# Substitutions in a nanobody against a DUF1905 protein

The target, a DUF1905 domain-containing protein from Desulfobacteria: MKLLEWEVSEDSYQEQINIPKEIRALAGEEGISTEVKQSAAVEILNLTTGESYTGRLAITGTHQLYLPVEIQKMLEGAGRIRIRLI

The starting nanobody: EVQLVESGGGLVQPGGSLRLSCAASGFTFSDYIMSWVRQAPGKGLEWIGTIFTDGDPNYNPSLKSLVTISRDNSKNTLYLQMNSLRAEDTATYYCAAIDSSHQFISRGNYDYWGQGTTVTVSS

Structure prediction before any mutation:
Amino acid sequence: MKLLEWEVSEDSYQEQINIPKEIRALAGEEGISTEVKQSAAVEILNLTTGESYTGRLAITGTHQLYLPVEIQKMLEGAGRIRIRLI
Amino acid sequence: EVQLVESGGGLVQPGGSLRLSCAASGFTFSDYIMSWVRQAPGKGLEWIGTIFTDGDPNYNPSLKSLVTISRDNSKNTLYLQMNSLRAEDTATYYCAAIDSSHQFISRGNYDYWGQGTTVTVSS
Repeated sequence: MKLLEWEVSEDSYQEQINIPKEIRALAGEEGISTEVKQSAAVEILNLTTGESYTGRLAITGTHQLYLPVEIQKMLEGAGRIRIRLI
Repeated sequence: EVQLVESGGGLVQPGGSLRLSCAASGFTFSDYIMSWVRQAPGKGLEWIGTIFTDGDPNYNPSLKSLVTISRDNSKNTLYLQMNSLRAEDTATYYCAAIDSSHQFISRGNYDYWGQGTTVTVSS
């Protein structure tokens, strides 16, 4: 099974993270929706600390994952994260 | 009573290899996500990797080439294989467990921690 995942490297993480065009295309091939006003099941891993989140997040705006404040706090400290659609 | 007991630590020469074990009891091991974390003297905790219930491991990218995490659910045991060890790998190594129903995995919400096993890499 192809893993629908990407990494992001930021100084800080705010309320939204883009779902890359390439990932949206692959998700469509696997029958996984990334349409605005829907939600996606995700795994988000802080690659510095190993802290992670698994659950459903809303897709907003221009195909962005909405990050609740709890997830933003989990991602504090800057660095690399990995996001996977499941 | 839940226990996580790390073993396999000790003194090893640079370039050597070591396999650590974490023996679990008192809970349904196959339902738990397991992690390895280490703490070098005078440093904070450093996450090594996490292995999910399906056996899919995730690693700290800085350590990925040096370590392999595996689990044997029939033996309730978590493993950490370390290769090409260096002096900076000297640390106390801990295993930790969290029930797979949790949405968040963090240091503050692991259900159980082992007491650690010490690895010293020195000539």

The site centers on target residues Glu43 to Gly55, flanked by helical Glu70, Ile71 and Met74 and by strand residues Arg80, Arg82 and Arg84. The binder meets it with framework residues and the CDR2 and CDR3 loops.

All structures and binding effects here are computed, not measured. Numbering runs sequentially along each chain. Each trial alters the baseline, the best binder so far.

## p.Thr50Asn/p.Asn58Trp/p.Phe104Tyr

In CDR2, Thr50 grazes target Gly50, while Asn58 touches target Leu45 and hydrogen-bonds to Arg82. CDR3's Phe104 nestles among target Tyr53, Glu70, Ile71 and Met74. Do these substitutions make a better binder?

No, a far worse one is predicted. No reliable pose emerges, and the blame cannot be apportioned.

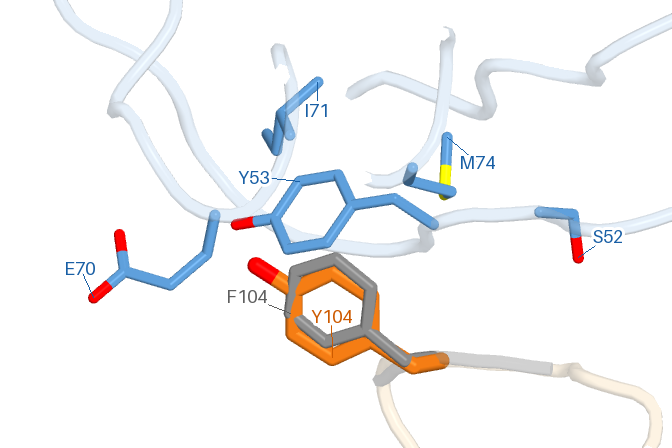
Binder p.Phe104Tyr (old side chain gray, new orange) beside target Tyr53, Glu70, Ile71 and Met74 (blue). The close-ups each come from a single predicted structure, whose polar contacts are dashed; the text counts only contacts that most of the models share.

## p.Phe104Glu/p.Ile105Val

Phe104 contacts the target helix, and Ile105 forms a backbone hydrogen bond with target Ser52. Keep, cut or indifferent?

Cut; predicted binding worsens sharply, with no dependable pose. A charge may suit Phe104's largely nonpolar surroundings poorly.

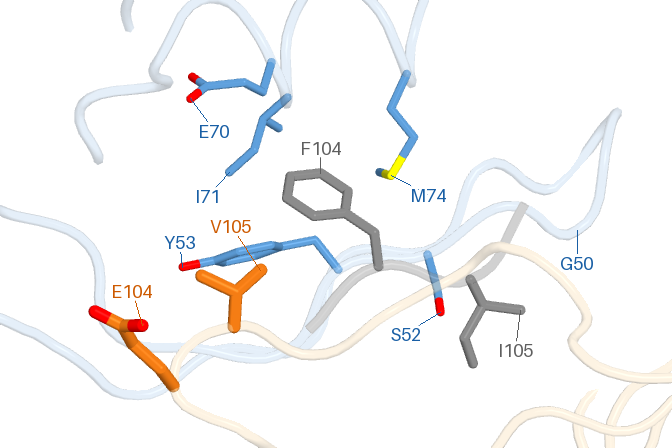
Binder p.Phe104Glu/p.Ile105Val, overlaid on the baseline pose, near target Ser52 and Tyr53.

## p.Gln103Thr

CDR3's Gln103 rests on target Tyr53 and pairs backbones with Thr54. True or false: threonine would boost predicted affinity.

False; it falls, and the pose becomes uncertain. Short, branched threonine may fit Tyr53 less well.

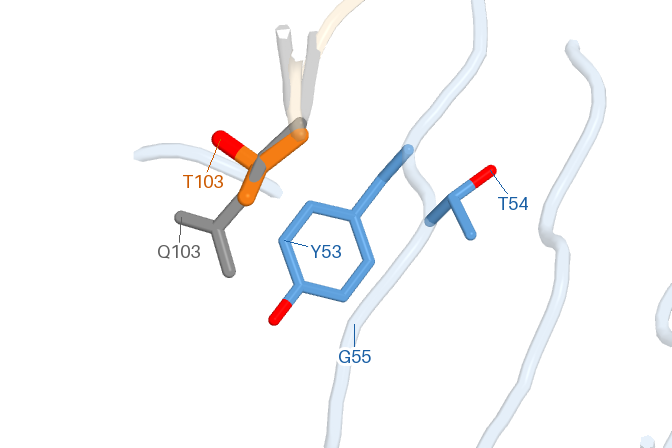
Binder p.Gln103Thr beside target Tyr53 and Thr54.

## p.Ile105Val/p.Ser106Arg

Ile105 bonds to the backbone of target Ser52, and Ser106 touches target Glu51. Would this swap be an upgrade?

Yes, a predicted upgrade, and the new baseline. Val105 keeps the backbone bond, while Arg106 reaches target Met74 and forms a salt bridge with Glu51. Binder Arg107 gains a backbone hydrogen bond to Glu51, and binder Asp56 a salt bridge to target Arg82. Charge pairing may help, but neither substitution is tested alone.

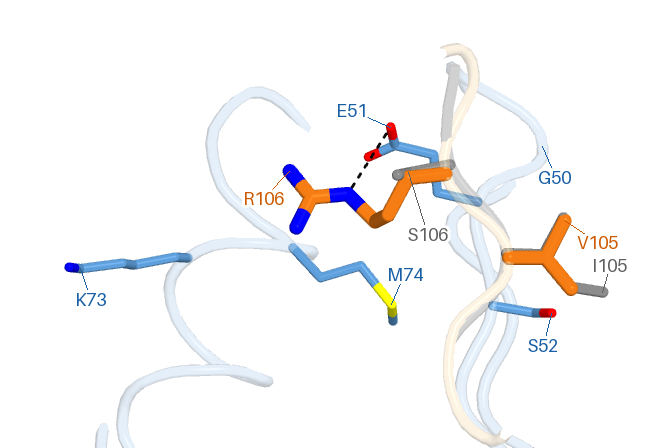
Binder p.Ile105Val/p.Ser106Arg beside target Glu51, Ser52 and Met74.

## p.Thr50Asp/p.Arg106Tyr

Thr50 skims target Gly50, and Arg106 engages target Glu51 and Met74. True or false: this variant would outperform the baseline.

False; it is predicted to underperform badly, without a settled pose. Burying a charge or losing the salt bridge could be responsible.

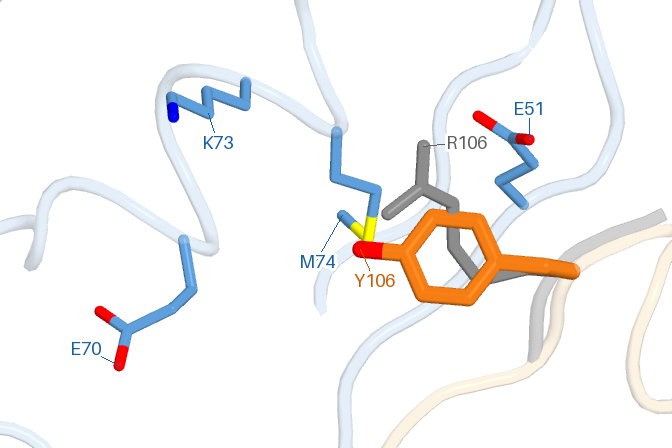
Binder p.Arg106Tyr near target Glu51 and Met74.

## p.Phe52Ile/p.Val105Leu

CDR2's Phe52 leans on target Glu43, and Val105 pairs with target Ser52. Do these substitutions reduce predicted binding?

Yes, greatly, leaving no trustworthy pose. Both positions stay hydrophobic, which suggests that shape matters.

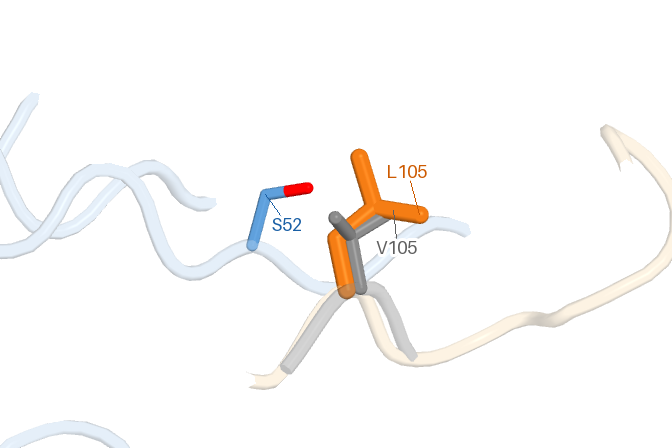
Binder p.Val105Leu beside target Ser52.

## p.Val105Thr/p.Arg106Tyr

Val105 bonds to target Ser52, and Arg106 pairs its charge with target Glu51. Does this combination make a better binder?

No, predicted binding is much the same, so the baseline stands. Thr105 adds hydrogen bonds to Ser52, perhaps offsetting the loss of the salt bridge and of binder Arg107's bond. Tyr106 still touches target Glu51 and Met74, and its tolerance here casts suspicion on p.Thr50Asp in the earlier pairing.

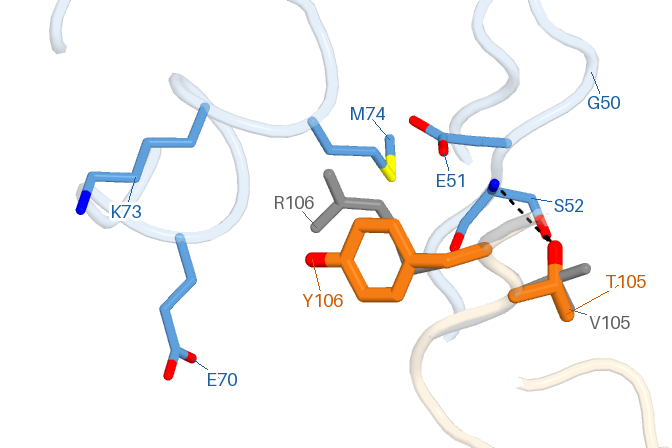
Binder p.Val105Thr/p.Arg106Tyr beside target Glu51, Ser52 and Met74.

## p.Val105Ile/p.Arg107Ile

Val105 pairs with target Ser52, while CDR3's Arg107 touches and hydrogen-bonds to target Glu51. Keep, cut or indifferent?

Cut; modelled binding worsens. Ile105 retains its backbone bond, but Ile107 only brushes target Thr49 and Glu51, and binder Arg106 leaves target Met74. Either substitution could contribute.

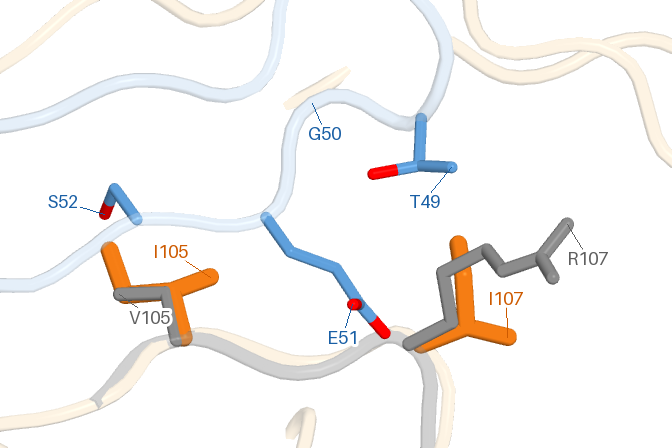
Binder p.Val105Ile/p.Arg107Ile near target Thr49, Glu51 and Ser52.

## p.Asn58Gly

Asn58 contacts target Leu45 and hydrogen-bonds to Arg82. True or false: glycine would raise predicted affinity.

True, it rises, and Gly58 joins the baseline. Glycine scarcely reaches either residue, but binder Phe52 gains contact with target Leu45 and Ser52. Removing the side chain may let CDR2 settle closer, even though binder Asp56 now approaches the similarly charged target Glu43.

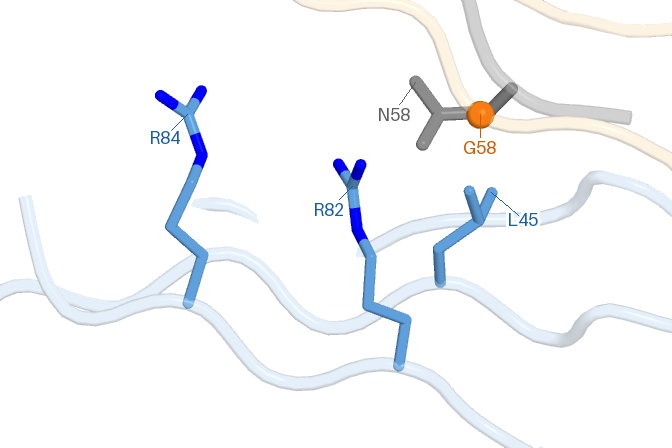
Binder p.Asn58Gly near target Leu45 and Arg82.

## p.Arg106Asn

In this baseline, Arg106 simply lies against target Glu51. Would asparagine be an upgrade?

No, the prediction is a wash, and arginine stays. Asn106 makes the same contact, so positive charge seems dispensable here.

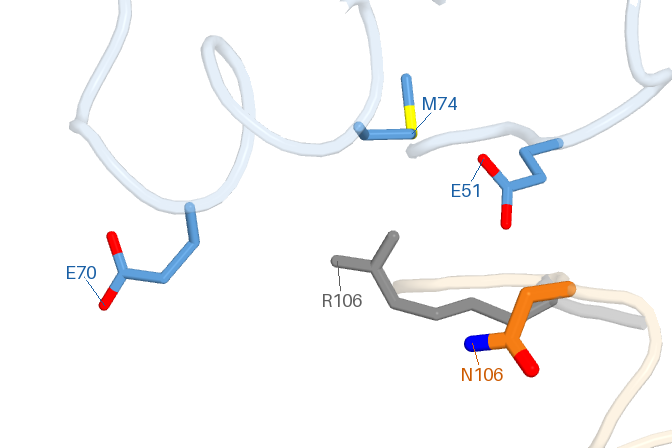
Binder p.Arg106Asn beside target Glu51.

## p.Phe104Gly

Phe104 sits between target Tyr53 and the helix. True or false: the glycine variant would outperform the baseline.

False; predicted binding is far weaker. Gly104 takes over Gln103's backbone bond to target Thr54, while Val105 loses its bond to target Ser52 and meets Tyr53 and Glu70. The loop apparently slips without its aromatic anchor.

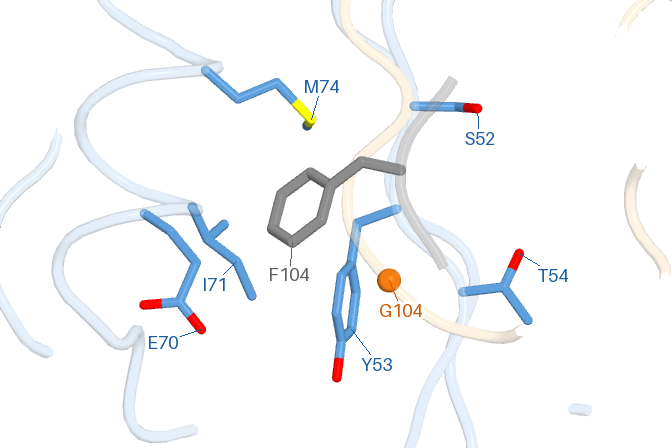
Binder p.Phe104Gly near target Tyr53, Thr54 and Glu70.

## p.Phe52Leu

Phe52 now covers target Glu43, Leu45 and Ser52. Does leucine reduce predicted binding?

Yes, severely, and no convincing pose remains. Leucine probably cannot replace the ring's broad, flat surface, which may also explain the earlier isoleucine result.

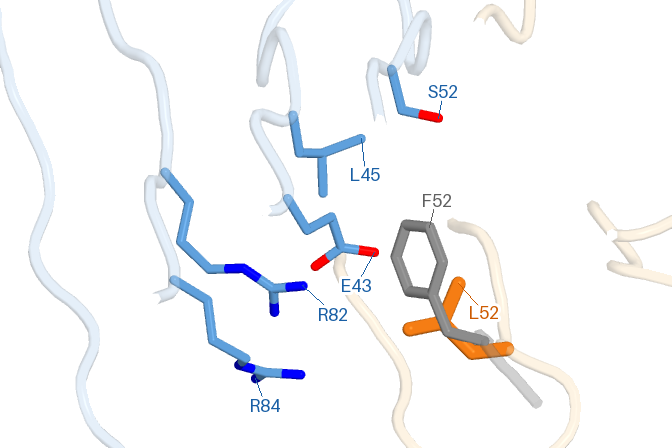
Binder p.Phe52Leu beside target Glu43, Leu45 and Ser52.

## p.Gln103Asp

Gln103 lies along target Tyr53 and bonds to Thr54. Does aspartate make a better binder?

No, a worse one is predicted. Both contacts persist, so they do not explain the loss, though aspartate, like threonine, is shorter than glutamine.

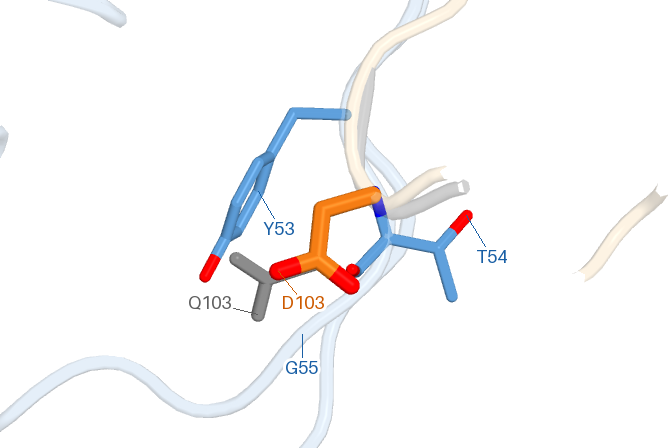
Binder p.Gln103Asp beside target Tyr53 and Thr54.

## p.Phe104Lys

Phe104 presses against target Tyr53, Glu70, Ile71 and Met74. What is the call on lysine: keep, cut or indifferent?

Cut; computed binding drops steeply, and the pose is unresolved. Any attraction to Glu70 seems insufficient to replace the ring.

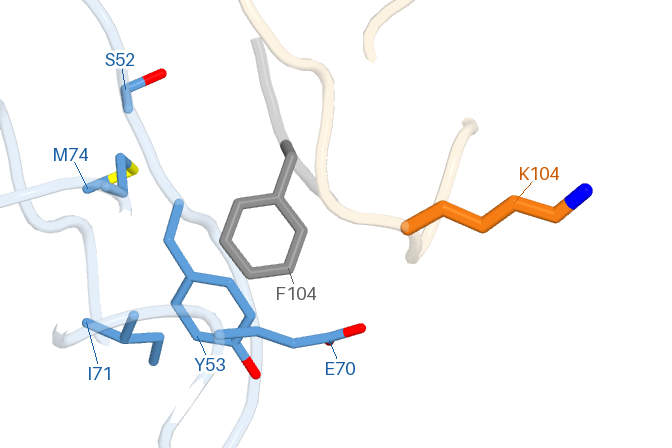
Binder p.Phe104Lys, overlaid on the baseline pose, near target Tyr53 and Glu70.

## p.Phe104Tyr/p.Val105Thr

Phe104 meets target Tyr53 and the helix, while Val105 pairs with target Ser52. True or false: these substitutions would boost predicted affinity.

False; it declines. Tyr104 keeps the ring's contacts, and Thr105 adds hydrogen bonds to Ser52. Since threonine is tolerated in an earlier pairing, tyrosine's hydroxyl is the likelier burden.

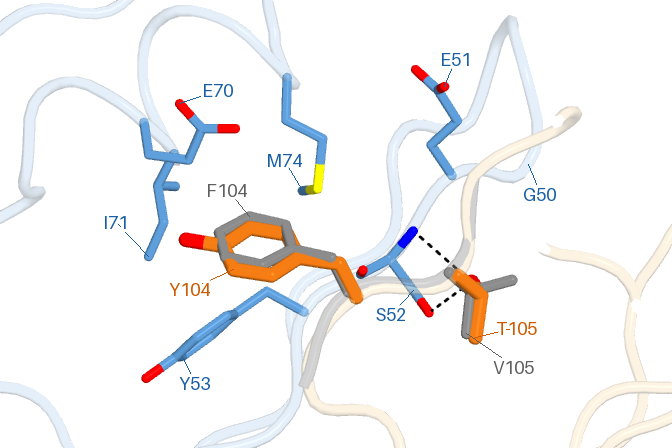
Binder p.Phe104Tyr/p.Val105Thr beside target Ser52, Tyr53 and Ile71.

## p.Asp54Asn

CDR2's Asp54 forms a salt bridge with target Arg84. Would swapping in asparagine be an upgrade?

No, modelled binding stays about level, and Asp54 remains. Asn54 hardly contacts Arg84, suggesting that the bridge contributes little.

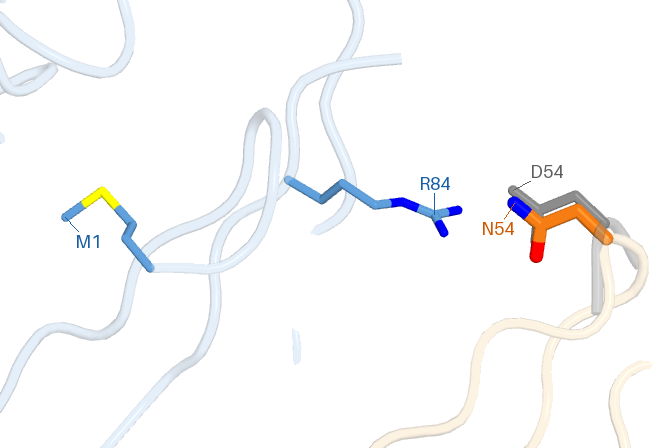
Binder p.Asp54Asn near target Met1 and Arg84.

## p.Asp56Tyr/p.Asp99Ser/p.Arg106Ser

CDR2's Asp56 forms salt bridges with target Arg82 and Arg84 but lies near acidic Glu5 and Glu43. In CDR3, Asp99 has no lasting target contact, and Arg106 touches target Glu51. True or false: this variant would outperform the baseline.

True; predicted binding improves, and all three substitutions carry forward. Tyr56 spreads across target Leu3, Glu5, Arg82 and Arg84 and hydrogen-bonds to Glu5, while Ser106 still touches Glu51. Broader packing and less repulsion are plausible reasons, although no substitution is isolated.

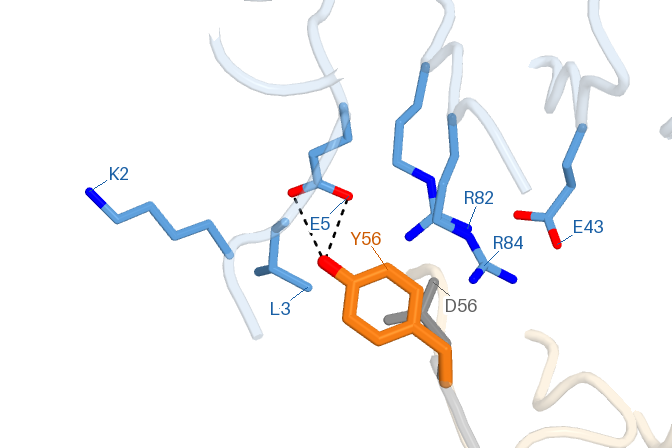
Binder p.Asp56Tyr among target Leu3, Glu5, Arg82 and Arg84.

## p.Tyr56His/p.Gly58Val

Tyr56 spans target Leu3, Glu5, Arg82 and Arg84, while Gly58 just grazes target Leu45 and Arg82. Does this pair reduce predicted binding?

Yes, greatly. His56 retains only Leu3 and Arg84, and Val58 meets Leu45. Binder Phe52 loses target Ser52, and binder Pro57 its backbone bond to Arg82. The smaller ring, crowding by valine, or both may unseat CDR2.

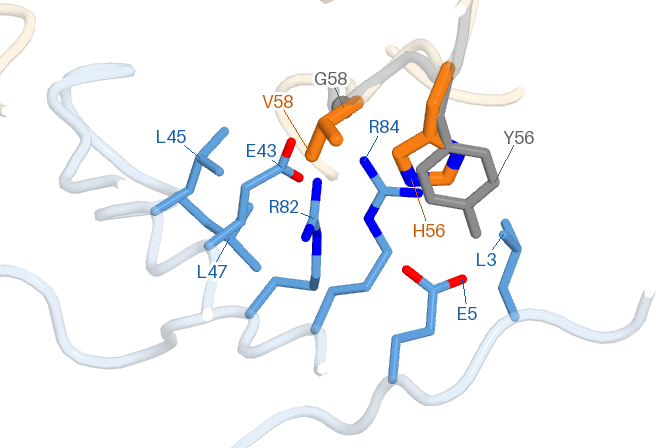
Binder p.Tyr56His/p.Gly58Val near target Leu3, Leu45, Arg82 and Arg84.

## What this target wants

The best design, p.Asp56Tyr/p.Asn58Gly/p.Asp99Ser/p.Ile105Val, has a confidently modelled interface and is predicted to bind far better than the start: EVQLVESGGGLVQPGGSLRLSCAASGFTFSDYIMSWVRQAPGKGLEWIGTIFTDGYPGYNPSLKSLVTISRDNSKNTLYLQMNSLRAEDTATYYCAAISSSHQFVSRGNYDYWGQGTTVTVSS

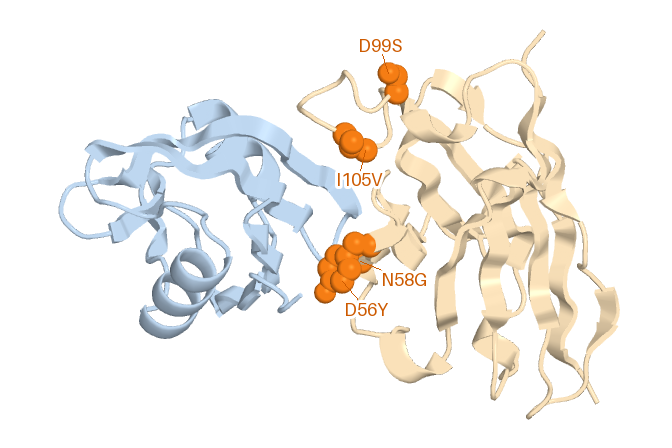
The final complex, with the target pale blue, the binder pale orange and side chains that differ from the start as orange spheres.

The predictions favor phenylalanine at binder positions 52 and 104, one over target Leu45 and the other between Tyr53 and the helix. They favor glycine at 58, glutamine at 103 and, within combined substitutions, tyrosine at 56 and valine at 105. CDR3 pairs backbones with target Ser52 and Thr54, while framework Trp47 and Pro61 cover the area around target Leu47.

Charge appears optional at binder positions 54 and 106. The predictions argue against replacing either phenylalanine or shortening Gln103 and, less certainly, against adding bulk at 58 or altering Thr50 or Arg107.